The starting design is an antibody Fv that sits across a helical face and the N-terminal loop of its target, a DUF6968 family protein from the Burkholderia cepacia complex. Every structure and binding outcome described here is a computational prediction rather than a measurement.

Target sequence: MRKAPMNELRPISHNFSTLVASRNFEFFKDGVSSVILVEVGVPVQDVETIIDLDWRCPVRITDGKLIKVYCAIGVDSYQSLALAFRLVRNILEERAADRGGEIRFLESNSPENLYDC

Starting design: VH: EVQLVQSGAEVKKPGESLKISCKGSGYDFELFYIGWVRQMPGKGLEWMGMIFPLDSKKYYSEKFKVQVTISADKSISTAYLQWSSLKASDTAMYYCARPIVDSPFALGYWGQGTLVTVSS VL: DIVMTQTPLSLSVTPGQPASISCRSSQSLLDSEGNNLLHWYLQKPGQSPQLLIYEASNRASGVPDRFSGSGSGTDFTLKISRVEAEDVGVYYCMQTIQSPFTFGQGTKVEIK

Predicted starting complex, target first:
Amino acid sequence: MRKAPMNELRPISHNFSTLVASRNFEFFKDGVSSVILVEVGVPVQDVETIIDLDWRCPVRITDGKLIKVYCAIGVDSYQSLALAFRLVRNILEERAADRGGEIRFLESNSPENLYDC
Amino acid sequence: EVQLVQSGAEVKKPGESLKISCKGSGYDFELFYIGWVRQMPGKGLEWMGMIFPLDSKKYYSEKFKVQVTISADKSISTAYLQWSSLKASDTAMYYCARPIVDSPFALGYWGQGTLVTVSS
Amino acid sequence: DIVMTQTPLSLSVTPGQPASISCRSSQSLLDSEGNNLLHWYLQKPGQSPQLLIYEASNRASGVPDRFSGSGSGTDFTLKISRVEAEDVGVYYCMQTIQSPFTFGQGTKVEIK
Repeated sequence: MRKAPMNELRPISHNFSTLVASRNFEFFKDGVSSVILVEVGVPVQDVETIIDLDWRCPVRITDGKLIKVYCAIGVDSYQSLALAFRLVRNILEERAADRGGEIRFLESNSPENLYDC
Repeated sequence: EVQLVQSGAEVKKPGESLKISCKGSGYDFELFYIGWVRQMPGKGLEWMGMIFPLDSKKYYSEKFKVQVTISADKSISTAYLQWSSLKASDTAMYYCARPIVDSPFALGYWGQGTLVTVSS
Repeated sequence: DIVMTQTPLSLSVTPGQPASISCRSSQSLLDSEGNNLLHWYLQKPGQSPQLLIYEASNRASGVPDRFSGSGSGTDFTLKISRVEAEDVGVYYCMQTIQSPFTFGQGTKVEIK
């Protein structure tokens, strides 16, 4: 009989991996801009579930002094990578709303220019 | 403007079925767990379980695993909590909650709660 | 299951005075990356819970700086430097190091 899983739902790693892609976004508020660097890393298969391992795609965001790694979770490396870009959009939009400003790339705030390549 | 809006209060009799809902808006619904938390009258908070809407993977507290079903319909950004046969001991406030981005299980966004009353 | 024990269970505070709430876990909440997976919530009367502190010491968005969290491993503290009338309610700690996630039993904070 199998032992009850002690790690059925365990903490997700926040280690960054090998860099795949990056983009400098601008945060703009009240005539002042600052840079938010977003880096996407190679997906890693180390997310424990009940019976197997899922994938995480790390996203590292550098915003002034703050550096933080987030992870998009997927059933395979393809899905986790695709979800990483959706996660970037969600993080940046929530952060901009919290701080009362907007996100720009190449002087545009349109979602198409920001997040579609 | 992340919002979780729950279905209205319910008054039921023992043995009846019930499905309550939690609709998420203002964010990418598929990317975040939705958790369910019970609060019995005059008592503290109890984590019941959660679902990842993208793939419908579910995790239950063992206490609730056979008593309720957690589900989601990502096409309408809605999570559900369901009983096939209610008991008087199911009388409680039920909250749905979504974690903040910065910590995957720290529940930063909460629905308004659904009061379920089950009495003879 | 990880048992979360809060002390005190009830606290009566004069406005403007500090308050301190303790939370102790039956197992370490420190993960392999050095994060303490312990979160604090406030439930004001008649309201849904709201997140105050995540991962032991980080204030959630919009939470005033009079709230601070500290501790590591099994012993954690929430402090309110100067209690205000809007701070009344029940405070809960919650661990998310392992399933099932568990809450402390709550600390009711009242004025006077």

Binder residues carry H: or L: for the heavy or light chain and are numbered sequentially along each; target residues have no prefix. On the helical face, H:Asp28 and H:Glu30 form salt bridges with Arg86, H:Arg98 pairs with Glu94, and H:Leu31 and H:Leu54 rest against Leu83. From CDR-H3, H:Val101 meets Tyr70 and Ile91, while H:Asp102 engages Lys68 and Tyr70. Along the N-terminal loop, H:Met50, H:Tyr59 and H:Phe105 gather around Leu9, and L:Glu33 hydrogen-bonds to Ser13 and His14. Each variant is built on the best design so far, the incumbent, and compared with it.

If H:M50W with L:D31K is tested, it should come out far behind the starting design. The original side chains lie against Leu9 and Pro11, respectively. The variant cannot be placed reliably on the target, so whether the bulky indole or the charge reversal is responsible remains open.

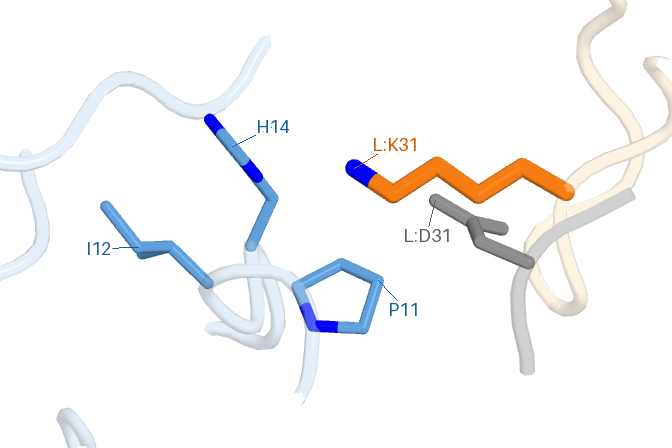
L:D31K beside Pro11, Ile12 and His14, with the old side chain gray, the new one orange and target residues blue. These views use one predicted model apiece and draw its polar contacts as dashes; only those that persist from model to model count as bonds in the text.

The short version for H:E30D, L:E33D and L:S99R: much worse predicted binding. H:Asp30 keeps the bridge to Arg86, but L:Asp33 loses Ser13 and retains only its bond to the His14 backbone. L:Arg99 merely grazes the loop, much as serine does, and the pose shifts. A shorter reach at L:33 may contribute, although no mutation is isolated.

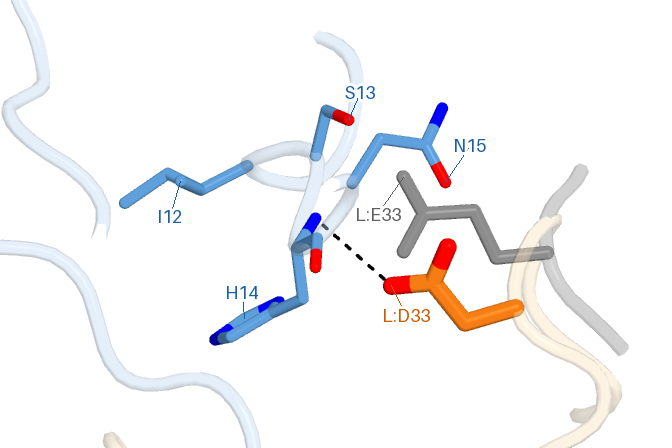
L:E33D beside the target segment from Ile12 to Asn15.

H:D102E with L:D31G is expected to make the Fv a far looser binder than the incumbent. The first mutation lengthens an acid that hydrogen-bonds to Tyr70, and the second removes a side chain lying on Pro11. No dependable pose emerges to show which matters more.

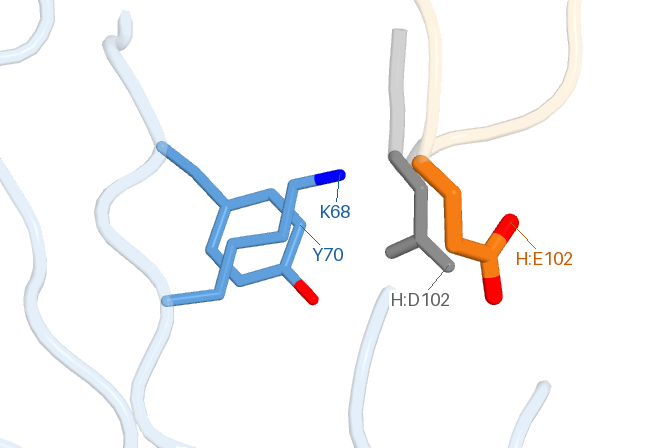
H:D102E with Lys68 and Tyr70.

If H:D28W is tested, it should fall far behind the incumbent. Tryptophan leans on Arg86 but gives up both the salt bridge to it and the backbone hydrogen bond to Asn90. Since this mutation stands alone, it suggests that aromatic packing is a poor substitute for a small acid beside this arginine.

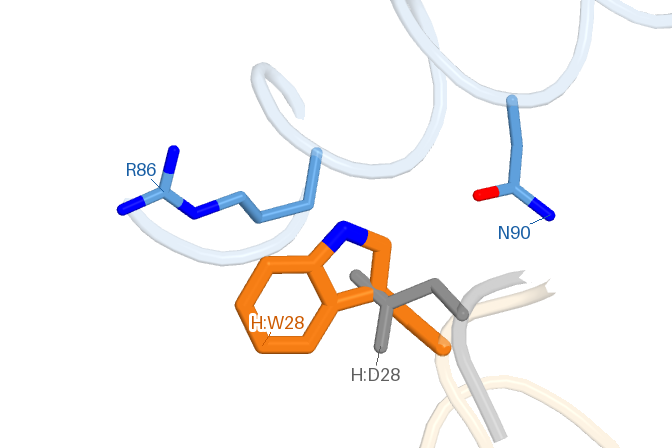
H:D28W with Arg86 and Asn90.

In short, H:K57E is predicted to improve binding, and the variant becomes the incumbent. The lysine's salt bridge to Asp54 disappears, and glutamate finds no lasting partner. The pose shifts, adding packing against Arg86, Glu94 and Asp98 while shedding some at Leu9, Pro11 and Tyr70. The benefit may lie in this reseating, since the local contacts do not explain it.

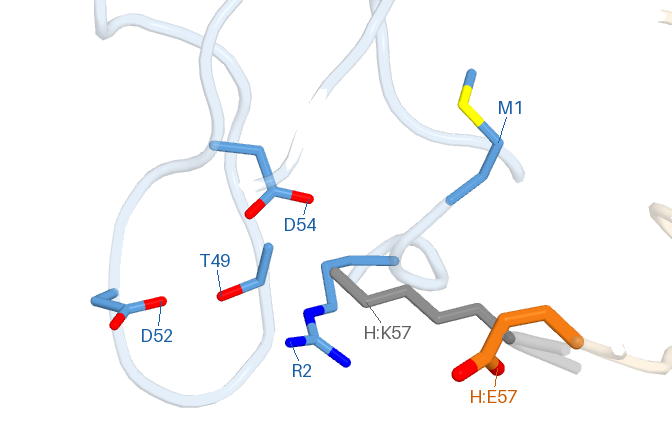
H:K57E with Met1, Arg2, Asp52 and Asp54.

H:E30Q with H:Y59E is expected to give a looser binder than the incumbent. Neutral H:Gln30 still lies against Arg86 but cannot form the salt bridge, and H:Glu59 only brushes Leu9, where tyrosine packs. Losing either the charge pair or the ring could account for the decline.

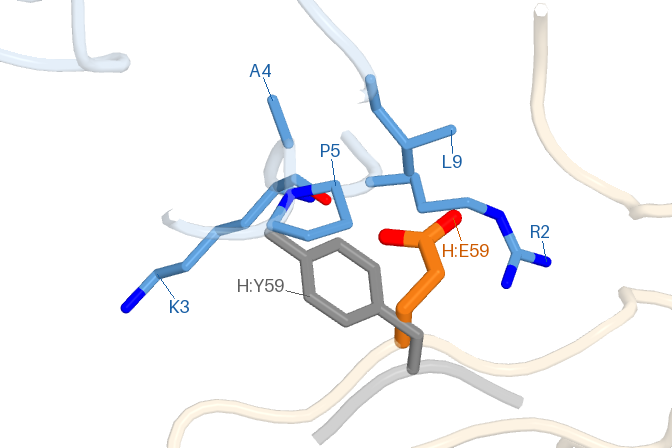
H:Y59E with Ala4, Pro5 and Leu9.

If H:E57K, L:L37N and L:S99V are tested together, they should come out level with the incumbent, which stays. L:Val99 packs against Asn7 and Leu9, where serine scarcely reaches the loop. Neither H:57 nor L:37 holds the target before or after, and some packing on Arg86 and Glu94 is lost. Gains and losses may be cancelling.

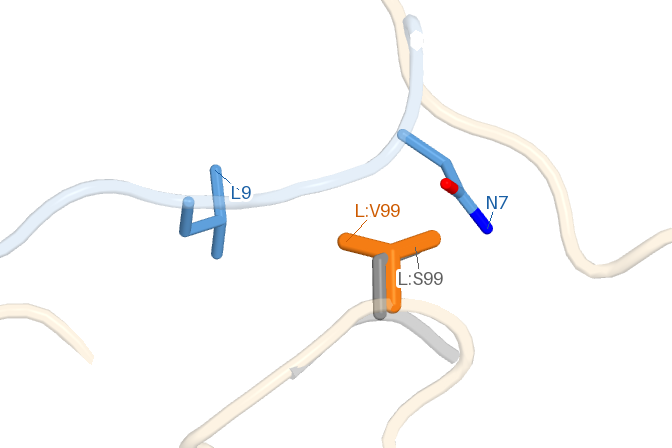
L:S99V with Asn7 and Leu9.

The short version for H:L54A: worse predicted binding. Leucine rests on Leu83, whereas alanine's methyl group hardly reaches it. The Fv shifts and picks up other contacts, but H:Phe105 leaves Leu9 and H:Tyr109 loses its hydrogen bond to Glu94. The longer hydrophobic side chain appears to help set the whole pose.

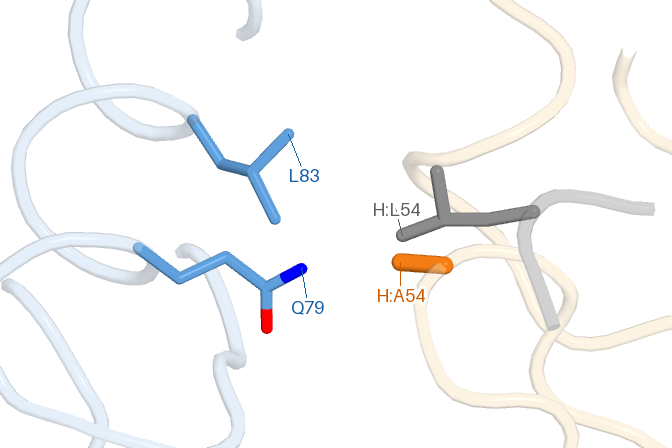
H:L54A with Gln79 and Leu83.

H:G26F, H:Y59R and H:F105L together are predicted to loosen binding. H:26 stays out of contact, while the other mutations each take an aromatic ring away from Leu9: H:Arg59 skims it and H:Leu105 has no stable partner. The pose also moves. Uncovering Leu9 is a plausible cause, though the cost cannot be divided among the mutations.

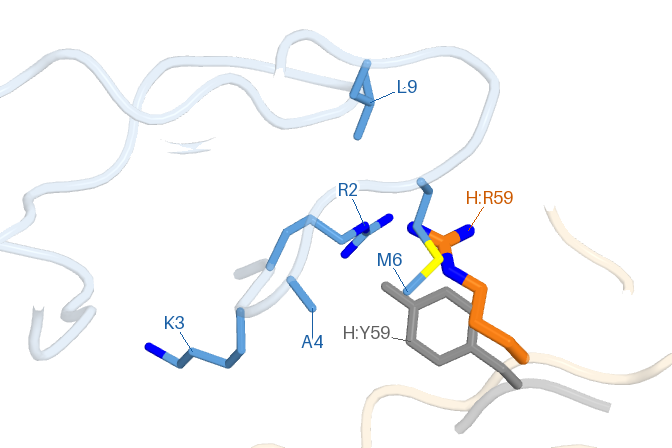
H:Y59R with Arg2, Lys3, Met6 and Leu9.

If H:K58T with L:S99V is tested, it should come out ahead, and both mutations join H:K57E in the incumbent. H:Thr58 makes glancing contact with Pro5, where lysine has no steady partner. L:Val99 replaces a marginal touch on Asn7 with packing against Leu9. A branched nonpolar side chain suits that leucine, but the earlier valine-containing variant only draws level, so valine cannot take sole credit.

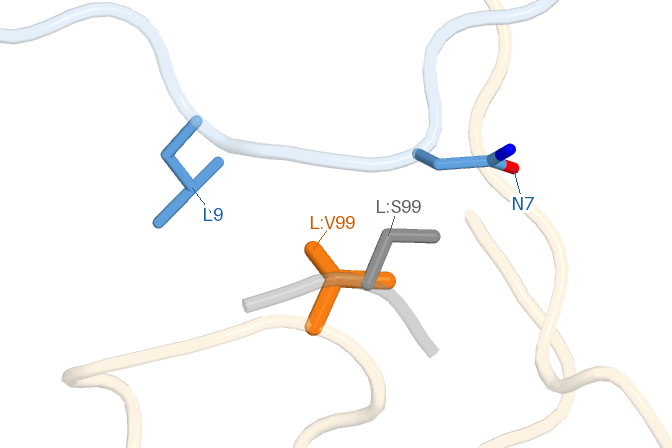
L:S99V beside Asn7 and Leu9.

The verdict on H:L31V with H:F105Y is no expected change in binding, and the incumbent stays. The shorter H:Val31 largely withdraws from Arg86, while H:Tyr105 covers Leu9 as phenylalanine does. Nearby, H:Asp28 trades its backbone bond to Asn90 for a side-chain bond and packing, which may offset the withdrawal.

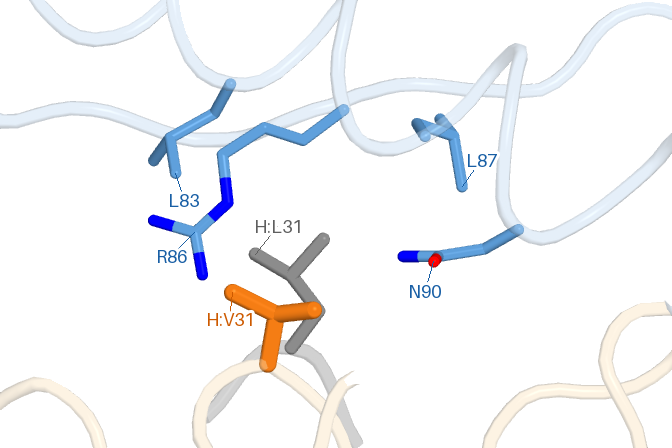
H:L31V with Leu83, Arg86, Leu87 and Asn90.

H:Y59R, H:R98H and L:E33T are predicted to make a far looser binder. H:Arg59 keeps the tyrosine's bond to the Glu8 backbone but not its packing along Asn7, Glu8 and Leu9. H:His98, shorter and mostly uncharged, loses the bridge to Glu94, and L:Thr33 lets go of His14. Extra packing by CDR-H1 apparently cannot repay such widespread losses.

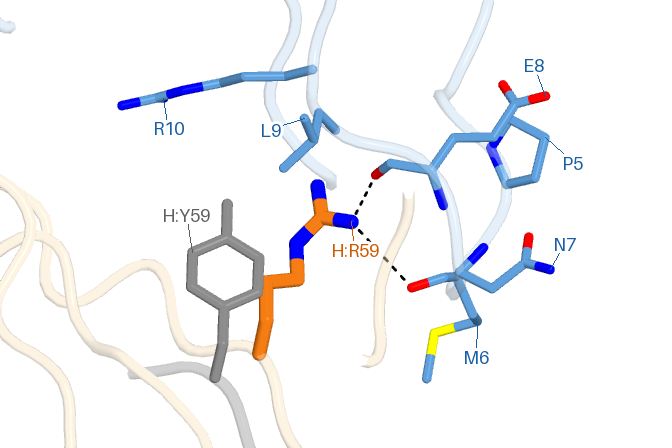
H:Y59R beside the target segment from Pro5 to Arg10.

If H:T58Y, L:S61A and L:F101Y are tested together, they should trail the incumbent. L:Ala61 still touches Asp98 but lacks the hydroxyl that bonds to it, and L:Tyr101 loses most of the phenylalanine's contact with Leu9. H:58 remains peripheral. Either light-chain change could be the cost.

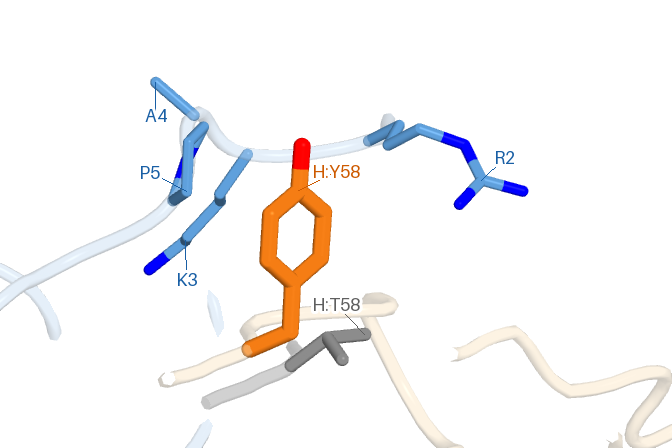
H:T58Y with Arg2, Lys3, Ala4 and Pro5.

The short version for H:L31N, H:R98N and H:V101Y: much worse computed binding. In the incumbent, H:Leu31 lies on Arg86, H:Arg98 pairs with Glu94, and H:Val101 fits against Ile91 and Glu94. The variant has no trustworthy pose, so lost packing, lost charge and crowding by tyrosine remain conjectures.

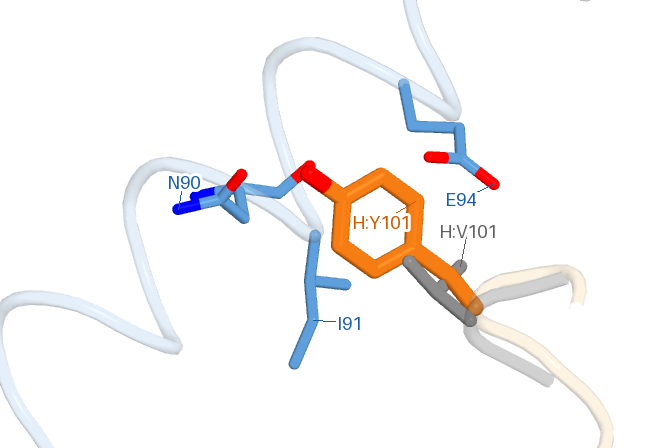
H:V101Y, laid onto the incumbent's pose, with Asn90, Ile91 and Glu94.

H:I100V, H:D102N and L:F101R are expected to leave the Fv much more loosely bound. H:100 only grazes Glu94 in either form. H:Asn102 preserves the backbone bond to Lys68 but loses the aspartate's hydrogen bond to Tyr70 and salt bridge to Arg95, while L:Arg101 abandons Leu9. The missing carboxylate and the exchange of a ring for a charge are both reasonable suspects.

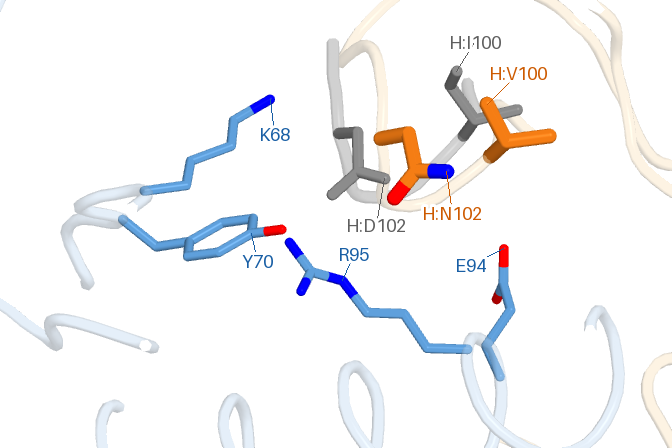
H:D102N and H:I100V with Lys68, Tyr70, Glu94 and Arg95.

If H:F52N, H:Y59F and H:F105Y are tested together, they should come out ahead, and all three pass into the incumbent. H:52 has no steady contact either way. H:Phe59 keeps the packing from Asn7 to Leu9 without the bond to the Glu8 backbone, and H:Tyr105 stays on Leu9. Elsewhere, H:Leu31 gains Leu87 and Asn90 and H:Val101 regains Tyr70, while some packing on Glu94 and Asp98 lapses. The benefit may be indirect and cannot be assigned to one mutation.

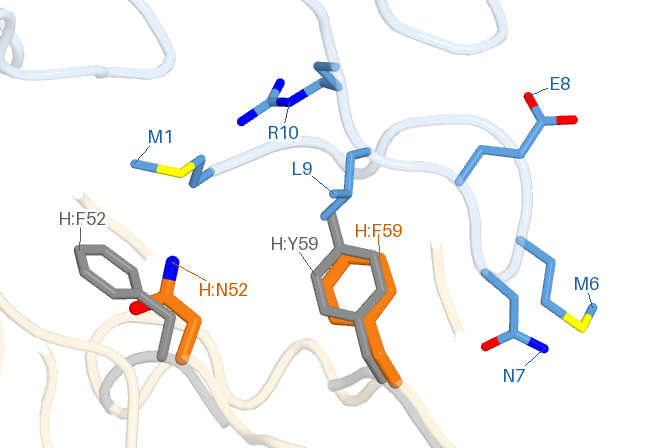
H:Y59F and H:F52N with Met1 and the segment from Met6 to Arg10.

For H:L31F, H:S56T and H:E57Y, the prediction is much worse binding. H:Phe31 keeps Arg86 and Leu87 and exchanges Asn90 for Leu83, while neither H:Thr56 nor H:Tyr57 engages the target. H:Val2 leaves Glu94, and CDR-H3 both gains and loses contacts. These exchanges do not readily explain so large a drop.

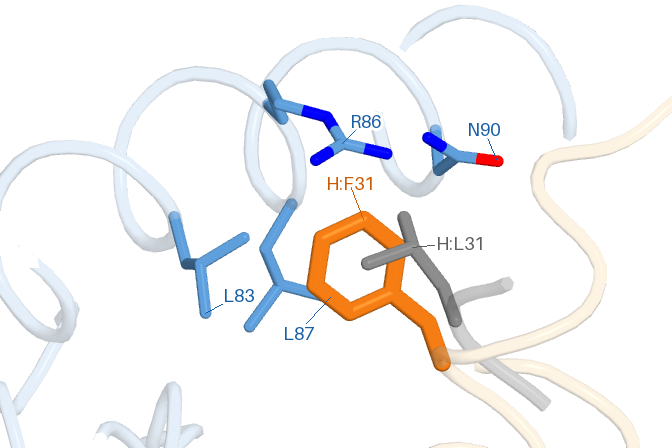
H:L31F with Leu83, Arg86, Leu87 and Asn90.

The best design overall carries H:F52N, H:K57E, H:K58T, H:Y59F, H:F105Y and L:S99V. It is predicted to bind far better than the start, and its interface is modelled with confidence.

Final design: VH: EVQLVQSGAEVKKPGESLKISCKGSGYDFELFYIGWVRQMPGKGLEWMGMINPLDSETFYSEKFKVQVTISADKSISTAYLQWSSLKASDTAMYYCARPIVDSPYALGYWGQGTLVTVSS VL: DIVMTQTPLSLSVTPGQPASISCRSSQSLLDSEGNNLLHWYLQKPGQSPQLLIYEASNRASGVPDRFSGSGSGTDFTLKISRVEAEDVGVYYCMQTIQVPFTFGQGTKVEIK

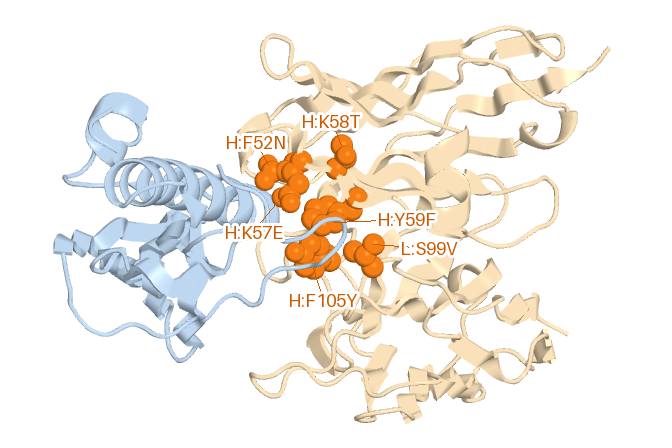
The whole final complex, with the target pale blue, the binder pale orange and side chains that differ from the start as orange spheres.

The predictions favor a binder that matches the charges of the helical face and gives Leu9 a nonpolar surround. That means acids at H:28 and H:30 for Arg86, arginine at H:98 for Glu94, and aspartate at H:102 near Lys68, Tyr70 and Arg95. Aliphatic side chains supply the packing between them: leucine at H:54 on Leu83, valine at H:101 on Tyr70 and Ile91, and leucine at H:31, where valine also seems tolerated. Around Leu9, the preference is for phenylalanine or tyrosine at H:59 and H:105, phenylalanine at L:101 and valine at L:99. Farther along the loop, glutamate at L:33 has the reach to hold His14.

The predictions disfavor removing those paired charges, shortening H:Leu54 or L:Glu33, and placing charged side chains around Leu9. The evidence is most direct for H:Asp28 and H:Leu54, each changed alone; the other preferences are inferred from combined mutations. Not every polar contact needs preserving, since the favored design does without both the salt bridge from H:57 and the hydrogen bond from H:59.